Biochemist: The target is an antitoxin from Alphaproteobacteria: MALDPEEFVTLTDHGSMKLRAAVSRAMTLLPKERKRTTIVREGEPAILNFDQIKNLAAQWNERLVPID

The starting antibody Fv has heavy (HC) and light (LC) chains, each numbered sequentially: VH: EVQLVQSGAEVKKPGSSVKVSCKASGGTFSNYNVSWVRQAPGQGLEWMGVIIPSSGRYNYAQKFQGRVTITADESTSTAYMELSSLRSEDTAVYYCARGGKAELYFDSWGQGTLVTVSS VL: NFMLTQPHSVSESPGKTVTISCTRSSGDSGNFLTQWYQQRPGSAPTTVIYEVELRPSGVPDRFSGSIDSSSNSASLTISGLKTEDEADYYCQSTDELKKYMVFGGGTKLTVL

Structural biologist: The structures are all modeled, and every effect on binding is a prediction, not a measurement.

Biochemist: Take E to D at LC position 51, where the glutamate forms a salt bridge with target R34. Would the complex be more or less stable?

Structural biologist: More stable, as predicted, so this mutant becomes the reference for comparison. LC D51 keeps the salt bridge and also packs against target R34, while LC K99 loses contact with target R63. The shorter side chain probably holds the charge at a better distance.

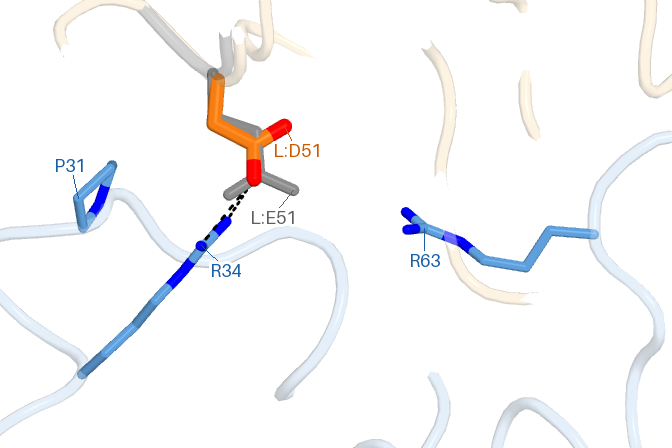
E to D at LC position 51, with the old side chain gray, the new one orange, and target P31, R34 and R63 blue. These views use one predicted model apiece and draw its polar contacts as dashes; a bond that most other predictions lack is treated as absent in the text.

Biochemist: LC Y100 has no consistent target contact. Does Y to Q at position 100 weaken or strengthen binding?

Structural biologist: It weakens predicted binding, so the reference stays. LC Q100 only grazes target P66, but HC contacts shift: new ones form with target V65, P66 and I67, while HC V50 leaves target L64 and HC R57 leaves target V65 and P66. The cost may be indirect.

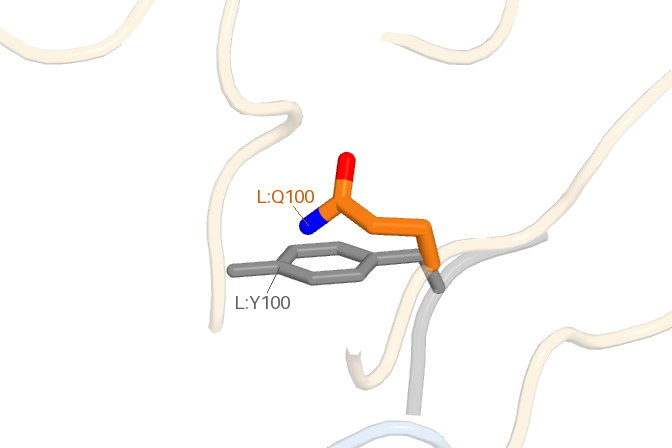
Y to Q at LC position 100, with the old binder overlaid on the new pose and no target residue near enough to draw.

Biochemist: HC R57 forms a salt bridge with target E62, touches target V65 and I67, and hydrogen-bonds to the backbone of target P66. With R to F at position 57, does the mutant bind more tightly than the reference?

Structural biologist: No, computed binding is weaker. The ring rests on target N61 and V65 but cannot make those polar interactions. HC I52 also loses target V65, and LC M101 loses target L64. A neutral ring seems a poor match for the target's acidic tail.

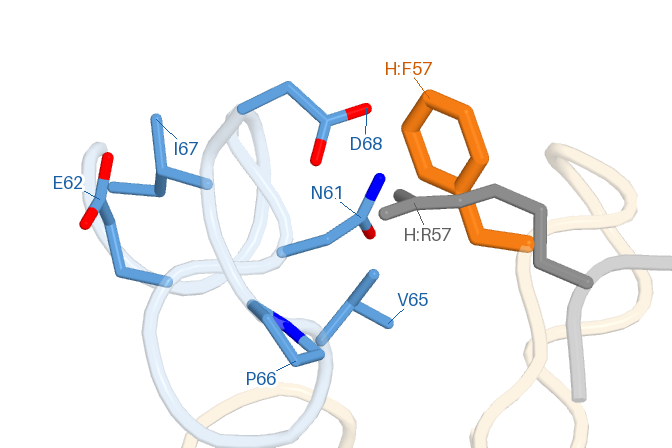
R to F at HC position 57, beside target N61, E62, V65, P66, I67 and D68.

Biochemist: LC D51 packs and pairs with target R34. Would D to H at position 51 improve on the reference?

Structural biologist: No, it is a large predicted setback. No reliable bound arrangement emerges, so I cannot describe new contacts. Histidine is bulkier and lacks the negative charge, which probably leaves the target's arginine without a partner.

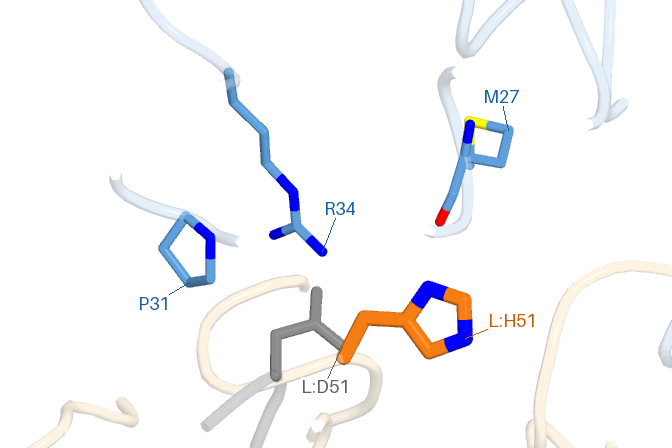
D to H at LC position 51, with target M27, P31 and R34.

Biochemist: HC V50 sits against target L64. With V to F at position 50, is the complex more or less stable?

Structural biologist: Less stable, in the model. HC F50 touches target L64 and P66, and HC Y58 and N59 pick up target I67. However, HC I52 and R57 lose target V65, and HC R57 loses its backbone hydrogen bond. The larger ring may displace the target's tail.

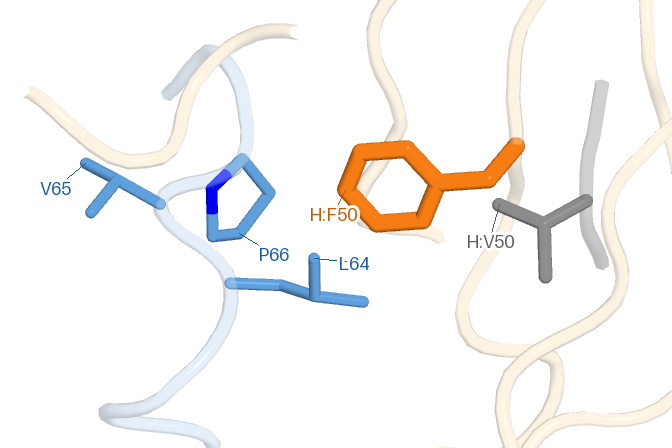
V to F at HC position 50, with target L64, V65 and P66.

Biochemist: Back to HC R57, with its contacts to target E62 and V65 through I67. Does R to K at position 57 weaken or strengthen binding?

Structural biologist: Neither; predicted binding holds steady, and the reference keeps arginine. Lysine retains only the contact with target V65, so that particular salt bridge and hydrogen bond appear dispensable. Given the phenylalanine result, a flexible, positive side chain may be what matters.

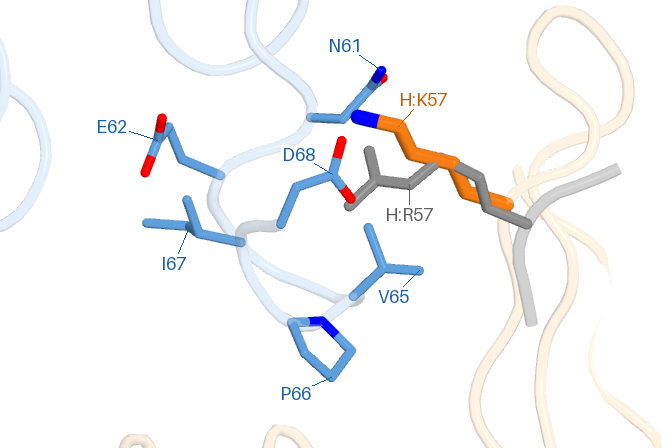
R to K at HC position 57, beside target N61, E62, V65, P66, I67 and D68.

Biochemist: LC G30 makes no lasting contact with the target. Does G to N at position 30 give tighter binding?

Structural biologist: No, computed binding is essentially unchanged, and glycine stays. The asparagine just brushes target T28, probably too lightly to matter.

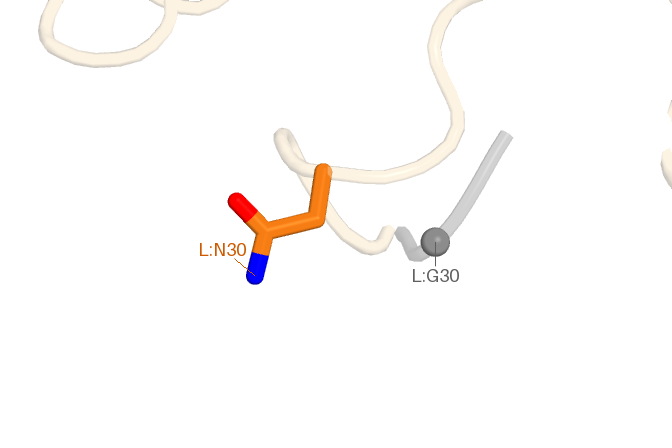
G to N at LC position 30, with the old binder overlaid on the new pose and no target residue near enough to draw.

Biochemist: HC N59 lies against target P66. Would swapping in N to W at position 59 be an improvement?

Structural biologist: No, a setback is predicted. Tryptophan contacts target L64 and P66, but HC V50 loses target L64, HC I52 loses target V65, and HC R57 loses its hydrogen bond to target P66. As at HC position 50, a big ring seems to gain contacts at its neighbors' expense.

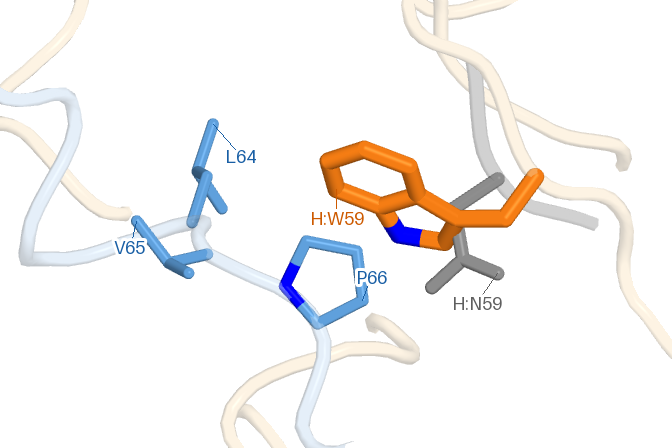
N to W at HC position 59, with target L64, V65 and P66.

Biochemist: LC E53 rests on target P31. Would E to I at position 53 make the complex more or less stable?

Structural biologist: Far less stable, by prediction, with no dependable binding geometry. A nonpolar residue might look suitable beside proline, but the glutamate's charge may matter near target K32 and R34, or the branched isoleucine may fit badly. The contacts cannot settle that.

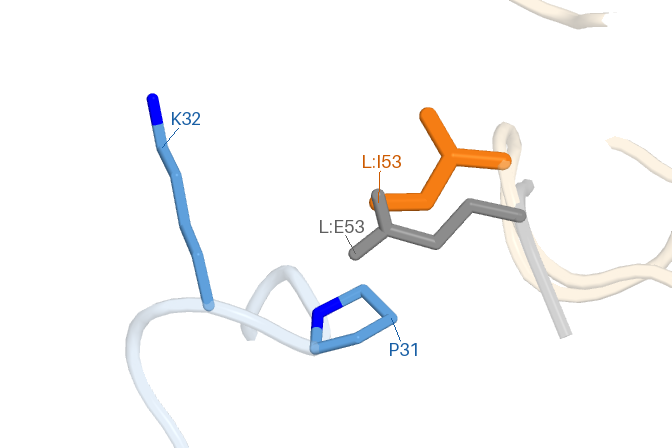
E to I at LC position 53, with target P31 and K32.

Biochemist: Consider L to F at LC position 54 together with M to F at LC position 101. The leucine touches target P31 and the methionine target L64. Does the pair weaken or strengthen binding?

Structural biologist: It greatly weakens predicted binding, and the model cannot place the antibody with confidence. Either rigid ring could crowd its site, but neither mutation can be blamed individually.

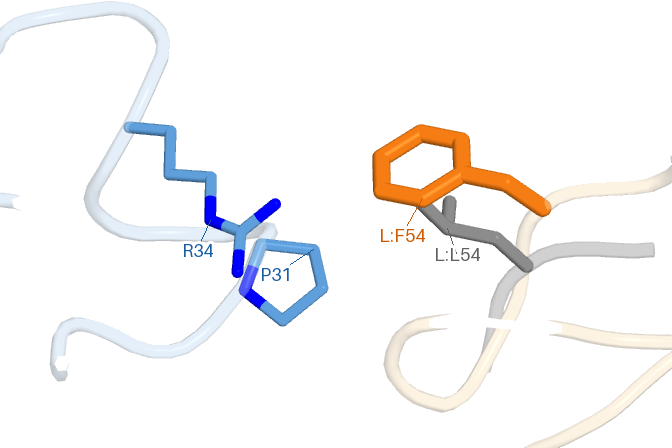
L to F at LC position 54, with target P31 and R34.

Biochemist: Now G to L at HC position 99 with N to W at LC position 31. Neither old residue consistently touches the target in the reference. Does this mutant bind more tightly?

Structural biologist: Yes, it is predicted to, and it becomes the reference. LC W31 packs against target T28, while HC L99 skims target L64. HC N33 gains a hydrogen bond to target N61, HC K101 touches that same residue, and HC E103 packs against target K54. The larger side chains may fill spare room, and replacing glycine may stiffen CDR-H3, but the credit belongs to the pair.

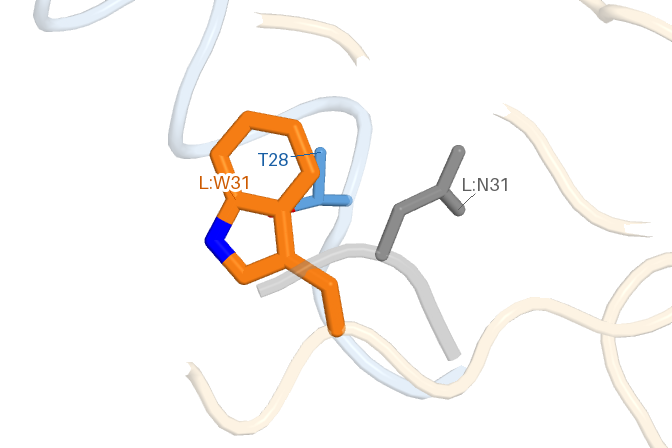
N to W at LC position 31, with target T28.

Biochemist: LC D51 still forms its salt bridge with target R34. Would D to W at position 51 improve on the new reference?

Structural biologist: No, the computed setback is severe, and no trustworthy pose results. As with histidine, the likely trouble is a bulky ring where the target's arginine favors a small acid.

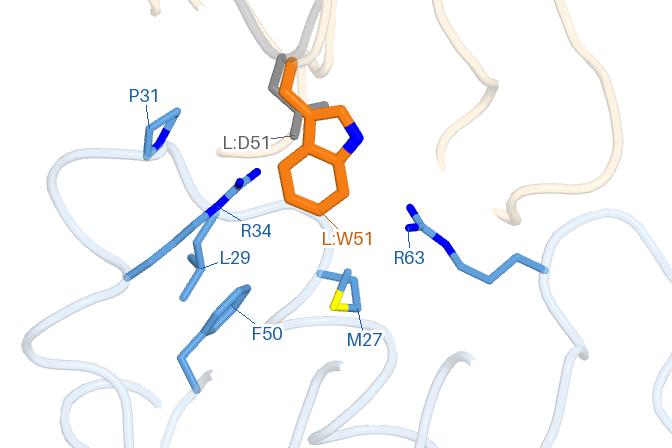
D to W at LC position 51, overlaid on the earlier design's pose, with target residues including P31, R34 and R63.

Biochemist: Suppose V to M at HC position 50 comes with E to W at HC position 103. The valine touches target L64, and the glutamate packs and forms a salt bridge with target K54. Is the complex more or less stable?

Structural biologist: Much less stable in the prediction, with a pose too uncertain to read. Tryptophan cannot keep that salt bridge, and methionine might crowd target L64, but their effects are not separated here.

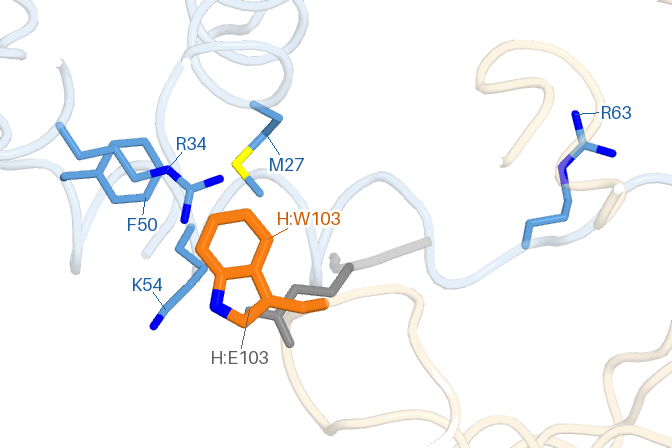
E to W at HC position 103, with target M27, R34, F50, K54 and R63.

Biochemist: LC K99 hydrogen-bonds to the backbone of target E62 and lies along target L64 and V65. Does K to M at position 99 weaken or strengthen binding?

Structural biologist: It sharply weakens modeled binding. Methionine touches target V65 and P66 but makes no such hydrogen bond. Elsewhere, HC A102 gains target A57 and LC I67 loses target L30. The lysine's charged tip probably anchors the target's loop in a way that packing alone cannot.

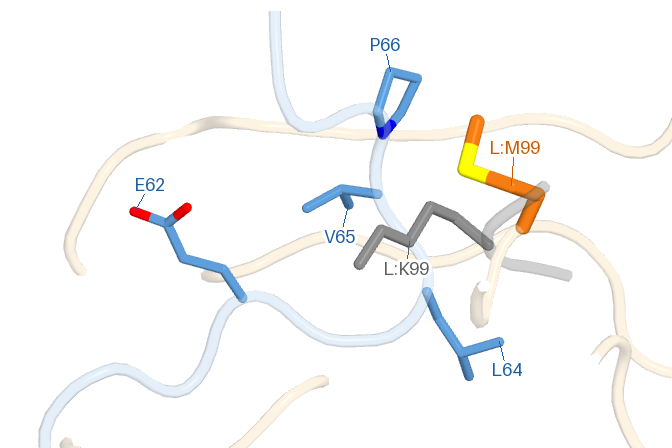
K to M at LC position 99, with target E62, L64, V65 and P66.

Biochemist: What about D to E at LC position 51, restoring glutamate where aspartate pairs with target R34? Is binding tighter than in the reference?

Structural biologist: No, it is predicted to be far weaker. The salt bridge survives, so the contacts do not explain the size of the loss. Still, aspartate beats glutamate in both backgrounds, suggesting that length matters as well as charge.

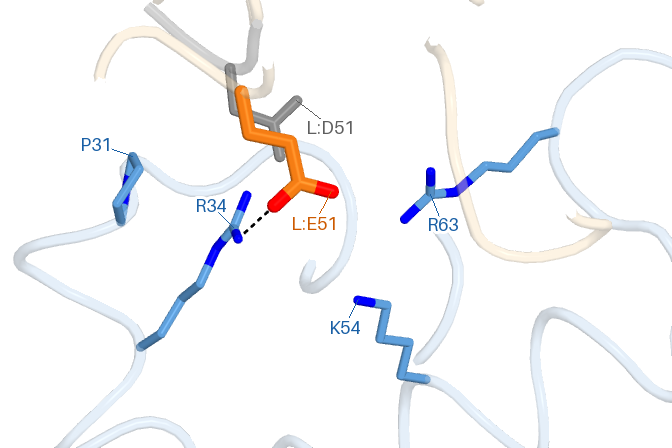
D to E at LC position 51, with target P31, R34, K54 and R63.

Biochemist: In this reference, LC Y100 lightly brushes target L64. Would Y to Q at position 100 be an improvement here?

Structural biologist: Yes, a predicted improvement, and it becomes the reference. LC Q100 has no consistent target contact itself. However, neighboring LC K99 gains packing with target R63 and a hydrogen bond to the backbone of target V65, and HC R57 gains a salt bridge with target D68. The same mutation is unfavorable without HC L99 and LC W31, so its effect probably depends on how the surrounding loops sit.

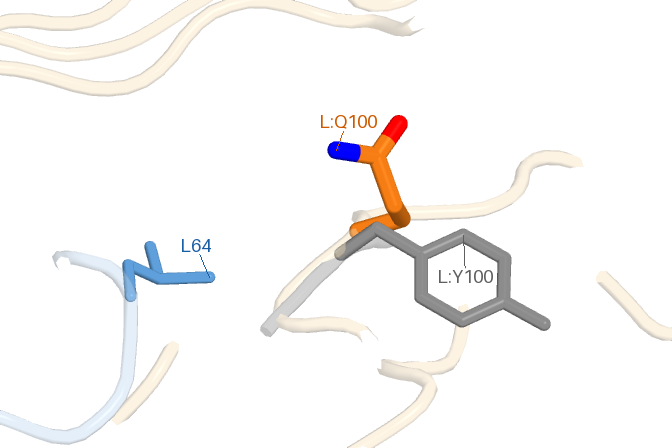
Y to Q at LC position 100, with target L64.

Biochemist: Which design ranks best overall?

Structural biologist: That one, with far better predicted binding than the start and a confidently modeled interface. It carries G to L at HC position 99, plus N to W at position 31, E to D at position 51 and Y to Q at position 100 in the LC.

Its sequence is: VH: EVQLVQSGAEVKKPGSSVKVSCKASGGTFSNYNVSWVRQAPGQGLEWMGVIIPSSGRYNYAQKFQGRVTITADESTSTAYMELSSLRSEDTAVYYCARLGKAELYFDSWGQGTLVTVSS VL: NFMLTQPHSVSESPGKTVTISCTRSSGDSGWFLTQWYQQRPGSAPTTVIYDVELRPSGVPDRFSGSIDSSSNSASLTISGLKTEDEADYYCQSTDELKKQMVFGGGTKLTVL

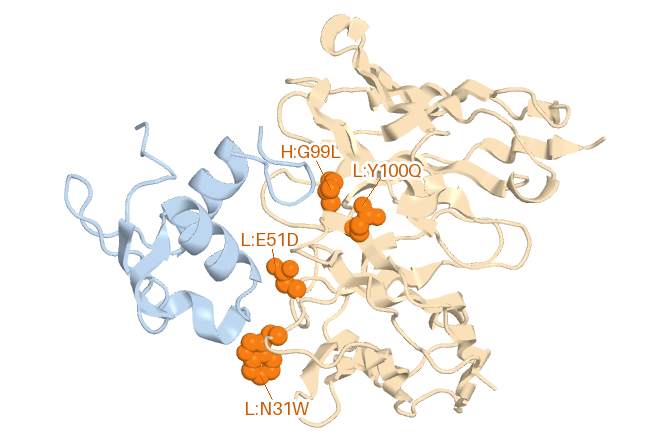
The whole final complex, with the target pale blue, the binder pale orange, and side chains that differ from the start as orange spheres.

Biochemist: So what does this target want from a binder?

Structural biologist: The predictions favor acids facing its basic residues, most clearly a short aspartate at LC position 51 for target R34. In the best design, HC E103 also pairs with target K54, and LC E96 with target R63. Along the target's tail, they favor lysine at LC position 99 for backbone hydrogen bonds, and arginine or lysine at HC position 57.

Moderately sized nonpolar residues, HC V50, HC L104 and LC M101, surround target L64. LC W31, L33 and V52 cover target L30, while LC E53 and L54 meet target P31. Added bulk is favored as the pair HC L99 and LC W31, and LC Q100 helps only in the design carrying that pair.

The predictions argue against aromatic rings at HC positions 50, 57 and 59 or LC position 51, and against trading the charge at LC position 53 or 99 for a nonpolar side chain.